# Reading a nanobody interface through its mutations

The target is a PPOX class F420-dependent oxidoreductase from Streptomycetaceae.

Target sequence: MSRLTEFARRLASGPNYATIATIGKDGLPQQSVVWVKATDDGIAFSTVEGRVKHLNLLRDPRASVLIADRDNPYAYAVVRGAATMTRDGGPELIDELSHKYAGRSWLETATTPRVVVTIRAERVTEYGS

Starting nanobody, numbered sequentially along the chain: DVQLVESGGGLVQAGGSLRLSCAASGFTPSSFLEYWGRQAPGKGREWVSDINLENGKIYYASSVKGRFTISRDNAKNTLYLQMNNLKPEDTALYYCVKIIRMSGYRYIPVWGQGTQVTVSS

In silico complex, binder last:
Amino acid sequence: MSRLTEFARRLASGPNYATIATIGKDGLPQQSVVWVKATDDGIAFSTVEGRVKHLNLLRDPRASVLIADRDNPYAYAVVRGAATMTRDGGPELIDELSHKYAGRSWLETATTPRVVVTIRAERVTEYGS
Amino acid sequence: DVQLVESGGGLVQAGGSLRLSCAASGFTPSSFLEYWGRQAPGKGREWVSDINLENGKIYYASSVKGRFTISRDNAKNTLYLQMNNLKPEDTALYYCVKIIRMSGYRYIPVWGQGTQVTVSS
Repeated sequence: MSRLTEFARRLASGPNYATIATIGKDGLPQQSVVWVKATDDGIAFSTVEGRVKHLNLLRDPRASVLIADRDNPYAYAVVRGAATMTRDGGPELIDELSHKYAGRSWLETATTPRVVVTIRAERVTEYGS
Repeated sequence: DVQLVESGGGLVQAGGSLRLSCAASGFTPSSFLEYWGRQAPGKGREWVSDINLENGKIYYASSVKGRFTISRDNAKNTLYLQMNNLKPEDTALYYCVKIIRMSGYRYIPVWGQGTQVTVSS
């Protein structure tokens, strides 16, 4: 059973920024920065319906997420796995992440629904742990 | 219990054309995104073209742009792929996928079994 390592869980639990890579058009990677949290067997982040990463993950659920320590960029974990997505809990997740990263409630400006993306940790690679 | 059925594949010489169809075996909820993919023997899956039903935007893989045209018949809920100027490298199993949003639930892919396209040189 795939699980986060202790190091990767610590990084995902803290206010460290994550970079997600998704499979884009023509097989080229597309990357963006996201707020994340640890889940029981992986990580979760928020996006909105119709954004590039959302559409990419609908076509190909394979994802790679790098989470670097905020104070030491050479200490990081890469979580690889398949994404699942749902609108259930979308507003709750982005609000939770807003408190974690920015210390305030989330003010939604998107015109499409929030989407919860969960990446199951099928492979975890660590550097500088 | 609902499945997508692709048709229109076959053997064709290079430079030829085929039109693929993708229809549901029964009622399906409205789709959010519909796309064609393909898988050549011994290769991974490759996205070919999609249409976003929320805004009508259409995208193509660079290898097929200008030769393939995605379209749909809204009344029949049928997705099409017109393939012109076919090349041997287009040889693959072509499959359609319809992404359905269930109210309050996950994005649900509905897959077809695929239709074989073989392009001889």

All structures and binding outcomes here are computed predictions, not measurements.

## Candidate 1: F32I

Q: What does F32I do to binding?

A: It weakens predicted binding, so the start remains the working design. Phe32, in the binder's CDR1 loop, rests against the target's Glu49, His54, Leu55 and Leu58. With the smaller, branched isoleucine, no reliable complex emerges, suggesting that this design depends on the ring's broad contact.

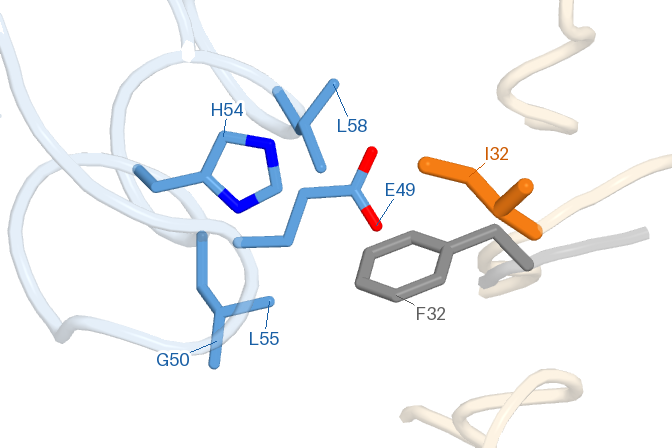
F32I near target Glu49, His54, Leu55 and Leu58, with the old side chain gray, the new one orange and target residues blue. These views use one predicted model apiece and draw its polar contacts as dashes; only those that persist from model to model count as bonds in the text.

## Candidate 2: Y107L

Q: Is Y107L likely to harm binding?

A: Yes, it is predicted to be harmful, and Tyr107 stays. This CDR3 residue hydrogen-bonds to target Glu49 and lies against His54, Leu58, Met85, Arg87 and Val115. Leucine offers neither ring nor hydroxyl, which may explain why its placement is uncertain.

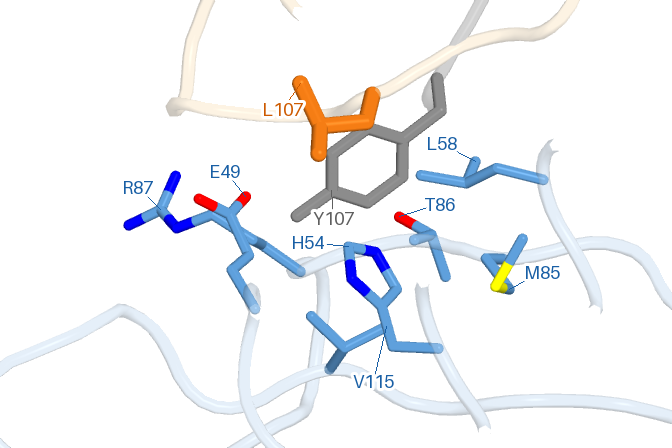
Y107L among target Glu49, His54, Leu58, Met85 and Arg87.

## Candidate 3: R106L

Q: After R106L, does the nanobody bind more or less avidly?

A: Apparently neither; modelled binding looks unchanged, and Arg106 stays. This CDR3 arginine only grazes target Met85 and Thr86. Leucine settles against Thr86, while binder Tyr107 loses its packing with target Glu49. The position seems peripheral.

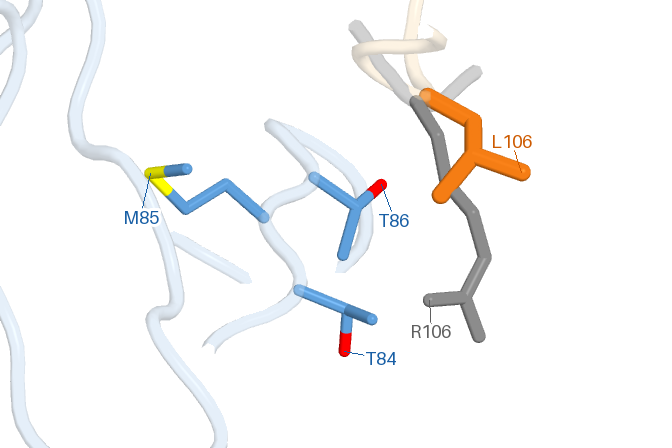
R106L beside target Thr84, Met85 and Thr86.

## Candidate 4: Y59D

Q: Would you expect Y59D to hurt the interaction?

A: No, it is predicted to help, and it joins the working design. In CDR2, Tyr59 leans on target Lys25, whereas aspartate forms a salt bridge with it. Binder Asp50 also gains a bridge to that lysine. Pairing its positive charge appears more useful than covering it with a ring.

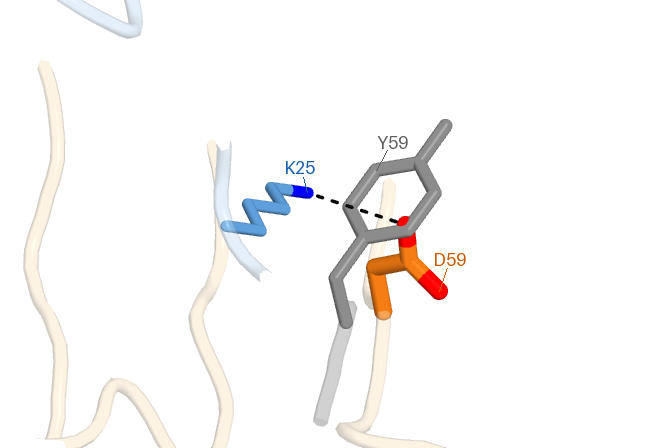
Y59D beside target Lys25.

## Candidate 5: D50Y

Q: How should D50Y rank against the working design?

A: Far below it in predicted binding, so Asp50 stays. This CDR2 aspartate bridges target Lys25 and Arg59. Tyrosine removes the charge and adds bulk, and either could explain why the nanobody no longer docks convincingly.

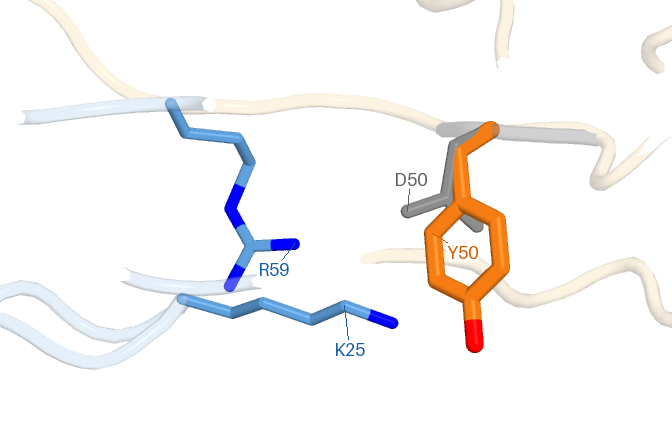
D50Y overlaid on the earlier design's pose, with target Lys25 and Arg59.

## Candidate 6: D59E

Q: What does D59E do to binding?

A: Nothing notable; computed binding holds steady, and Asp59 stays. The longer glutamate keeps the salt bridge to target Lys25, although binder Asp50 loses its own bridge there. At binder position 59, charge seems to matter more than length.

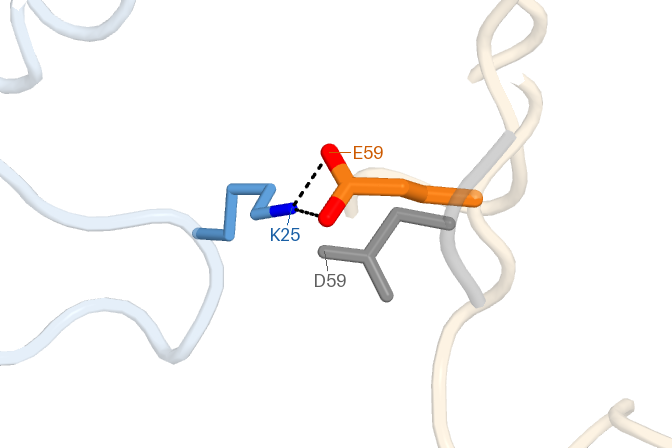
D59E beside target Lys25.

## Candidate 7: F32W

Q: Is F32W likely to be harmful?

A: Yes, the predicted harm is large, and the mutation is dropped. Phenylalanine fits against target Glu49 and the helix bearing His54, Leu55 and Leu58, but tryptophan yields no dependable pose. Being aromatic is evidently not enough, and the larger ring may not fit.

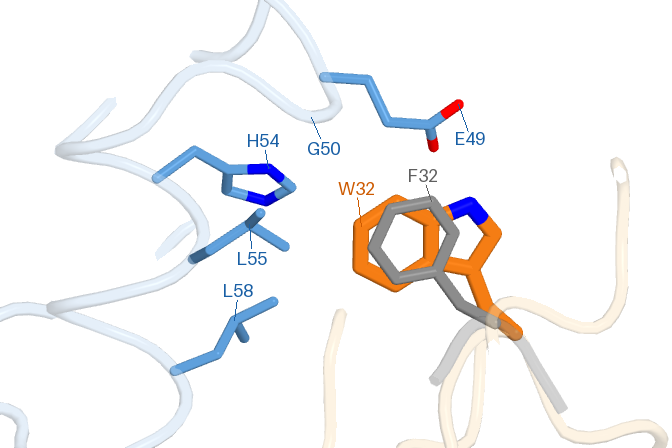
F32W near target Glu49, His54, Leu55 and Leu58.

## Candidate 8: F32R+Y105E

Q: After F32R+Y105E, is binding more or less avid?

A: Far less avid, the prediction suggests, and neither is kept. Arginine puts a charge where Phe32 meets the target's leucines. Glutamate replaces CDR3's Tyr105, which lies against target Arg87 and Asp88 and shares a backbone hydrogen bond with Arg87. The new complex is too uncertain to read, and the two effects cannot be separated.

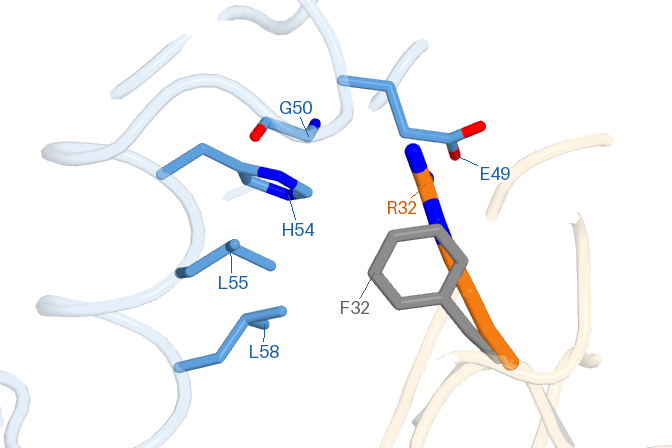
F32R overlaid on the earlier design's pose, with target Glu49, His54, Leu55 and Leu58.

## Candidate 9: Y107T

Q: Can you tell whether Y107T is likely to hurt the interaction?

A: Yes, it is expected to hurt badly, so Tyr107 stays. Threonine keeps a hydroxyl but is probably too short to reach target Glu49 or fill the space between His54, Leu58, Met85 and Arg87. No trustworthy binding arrangement is found.

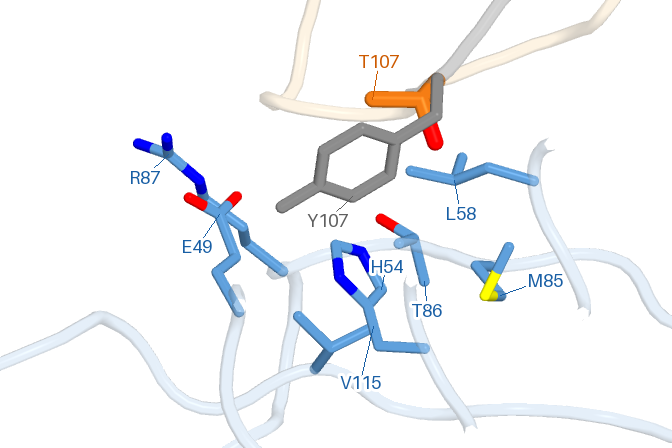
Y107T among target Glu49, His54, Leu58, Met85 and Arg87.

## Candidate 10: D59G+Y107E

Q: Where should D59G+Y107E rank against the working design?

A: Far below it in modelled binding, and both are discarded. Glycine cannot form the salt bridge to target Lys25, while glutamate replaces a well-packed ring with a charge that target Glu49 might repel. Either could contribute, and the prediction settles on no clear pose.

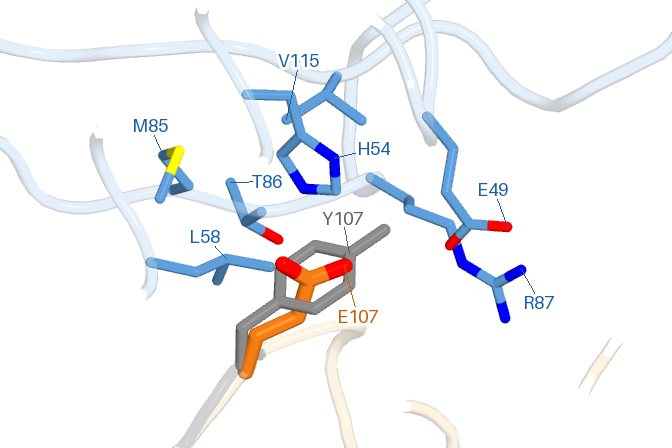
Y107E overlaid on the earlier design's pose, with target Glu49, His54, Met85 and Arg87.

## Candidate 11: N52V+Y105G

Q: What does N52V+Y105G do to binding?

A: It greatly strengthens predicted binding, and both mutations are carried forward. In CDR2, Asn52 has no lasting target contact, and valine just brushes Leu55. Gly105 gives up tyrosine's packing on target Arg87 and Asp88, keeps the backbone hydrogen bond with Arg87 and adds one to Thr86.

Binder Arg101 now also rests on target Arg87, and the backbone of binder Met102 hydrogen-bonds to it. Glycine may let CDR3 settle more closely, but neither mutation is tested alone, so the credit belongs to the pair.

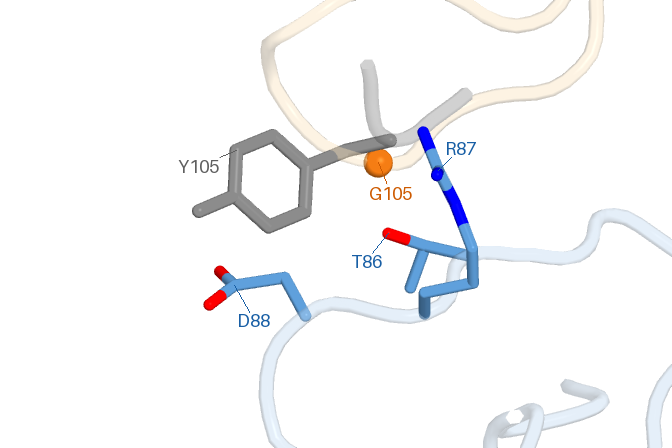
Y105G beside target Thr86, Arg87 and Asp88.

## Candidate 12: L33A

Q: Is L33A likely to harm binding?

A: Yes, harm is predicted, so Leu33 stays. This CDR1 leucine makes a hydrophobic contact with target Leu58 that alanine seems too short to maintain. Binder Arg101 and Met102 also lose their new contacts with target Arg87, so the effect may extend to CDR3.

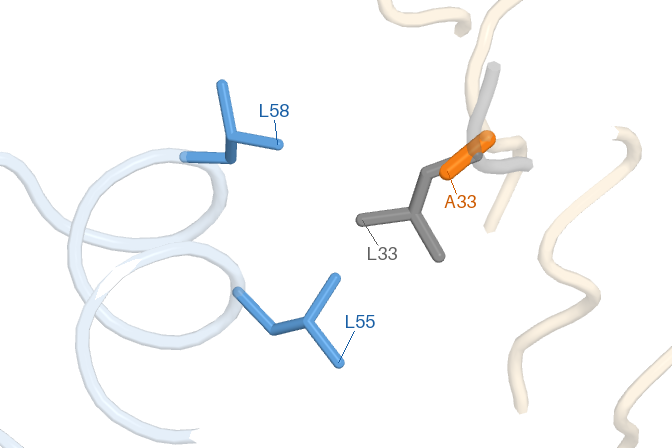
L33A near target Leu55 and Leu58.

## Candidate 13: F32I

Q: With F32I in the present working design, is binding more or less avid?

A: More avid, by prediction, and Ile32 is adopted. It keeps contact with target Glu49 and Leu58 while giving up His54 and Leu55. The binder's Glu54 now touches target Thr112 and no longer sits close to the like-charged Glu49, which may relieve repulsion.

The same mutation lowers predicted binding in the starting design. Perhaps the mutations adopted since then anchor the nanobody well enough to make the ring dispensable.

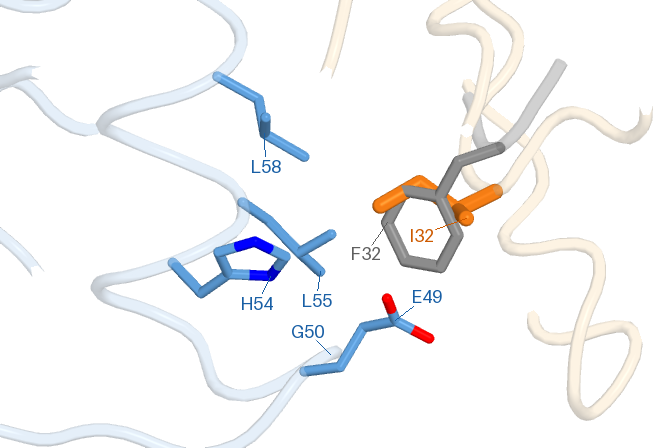
F32I near target Glu49, His54, Leu55 and Leu58.

## Candidate 14: G105E

Q: Would you expect G105E to hurt the interaction?

A: Yes, it is predicted to hurt, and Gly105 stays. Glutamate keeps the backbone hydrogen bond with target Arg87, adds a salt bridge to it and lies against both Arg87 and Asp88. These contacts look favorable and do not explain the result. Losing glycine's backbone freedom is one possible cost.

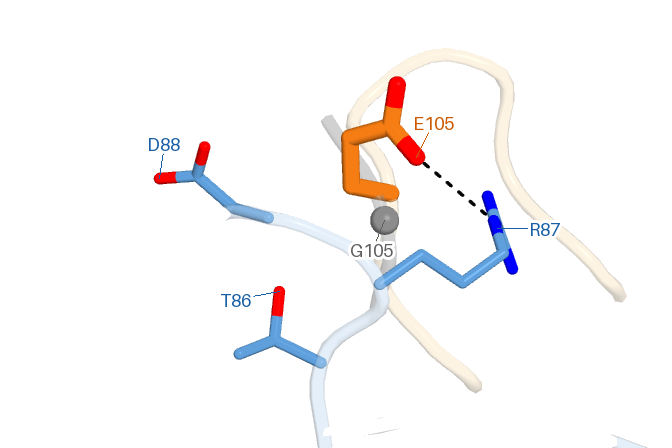
G105E beside target Thr86, Arg87 and Asp88.

## Candidate 15: D50E

Q: How should D50E rank against the working design?

A: Above it in predicted binding, so Glu50 is adopted. At this stage Asp50 bridges only target Lys25, whereas glutamate reaches both Lys25 and Arg59. The extra reach apparently outweighs binder Tyr107's lost contact with target Val115.

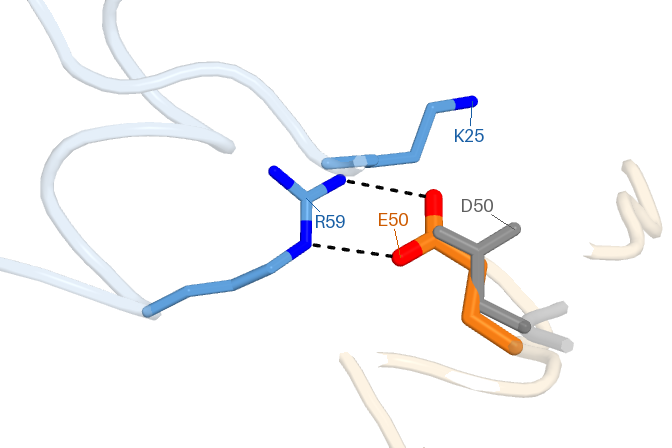
D50E with target Lys25 and Arg59.

## Candidate 16: Y107Q

Q: What does Y107Q do to binding?

A: It weakens computed binding, and Tyr107 stays. Glutamine hydrogen-bonds to target Glu49 and His54 and touches Met85 and Val115, but loses the ring's packing on Glu49, His54, Leu58 and Arg87. Binder Ile32 and Arg101 also stop packing against Glu49. Polar contacts seem unable to replace the aromatic surface.

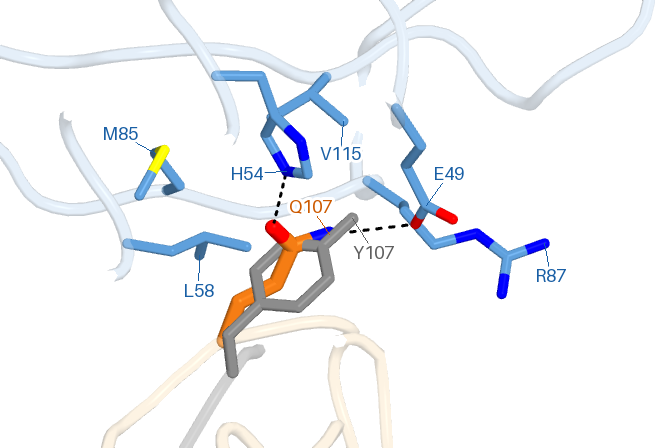
Y107Q among target Glu49, His54, Leu58, Met85, Arg87 and Val115.

## The resulting design

The best design carries F32I+D50E+N52V+Y59D+Y105G. It ranks far above the start in predicted binding, and its interface is modelled with confidence.

Final sequence: DVQLVESGGGLVQAGGSLRLSCAASGFTPSSILEYWGRQAPGKGREWVSEIVLENGKIDYASSVKGRFTISRDNAKNTLYLQMNNLKPEDTALYYCVKIIRMSGGRYIPVWGQGTQVTVSS

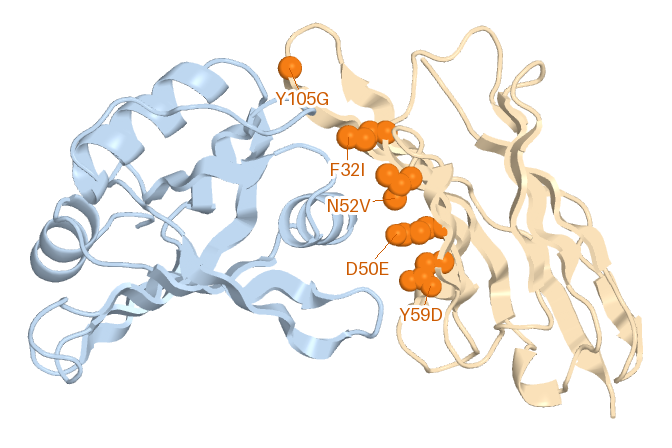
The whole final complex, with the target pale blue, the binder pale orange and side chains that differ from the start as orange spheres.

## What this target wants from a binder

The predictions favor tyrosine at binder position 107, packed between the target's His54–Leu58 helix and its Met85–Arg87 stretch and hydrogen-bonded to Glu49. The binder's hydrophobic Ile32, Leu33 and Ile99 gather around target Leu58, while its Arg101 pairs with target Glu49.

They also favor acids facing target Lys25 and Arg59: glutamate at binder position 50 to reach both, and either acid at 59. Glycine at 105, adopted together with Val52, suits the backbone contact with target Arg87.

The changes to avoid, by prediction, are removing the ring at 107, shortening 33 to alanine, and placing tyrosine at 50, tryptophan at 32 or glutamate at 105. The choice between isoleucine and phenylalanine at 32 depends on context, with isoleucine favored only in the design already carrying Val52, Asp59 and Gly105.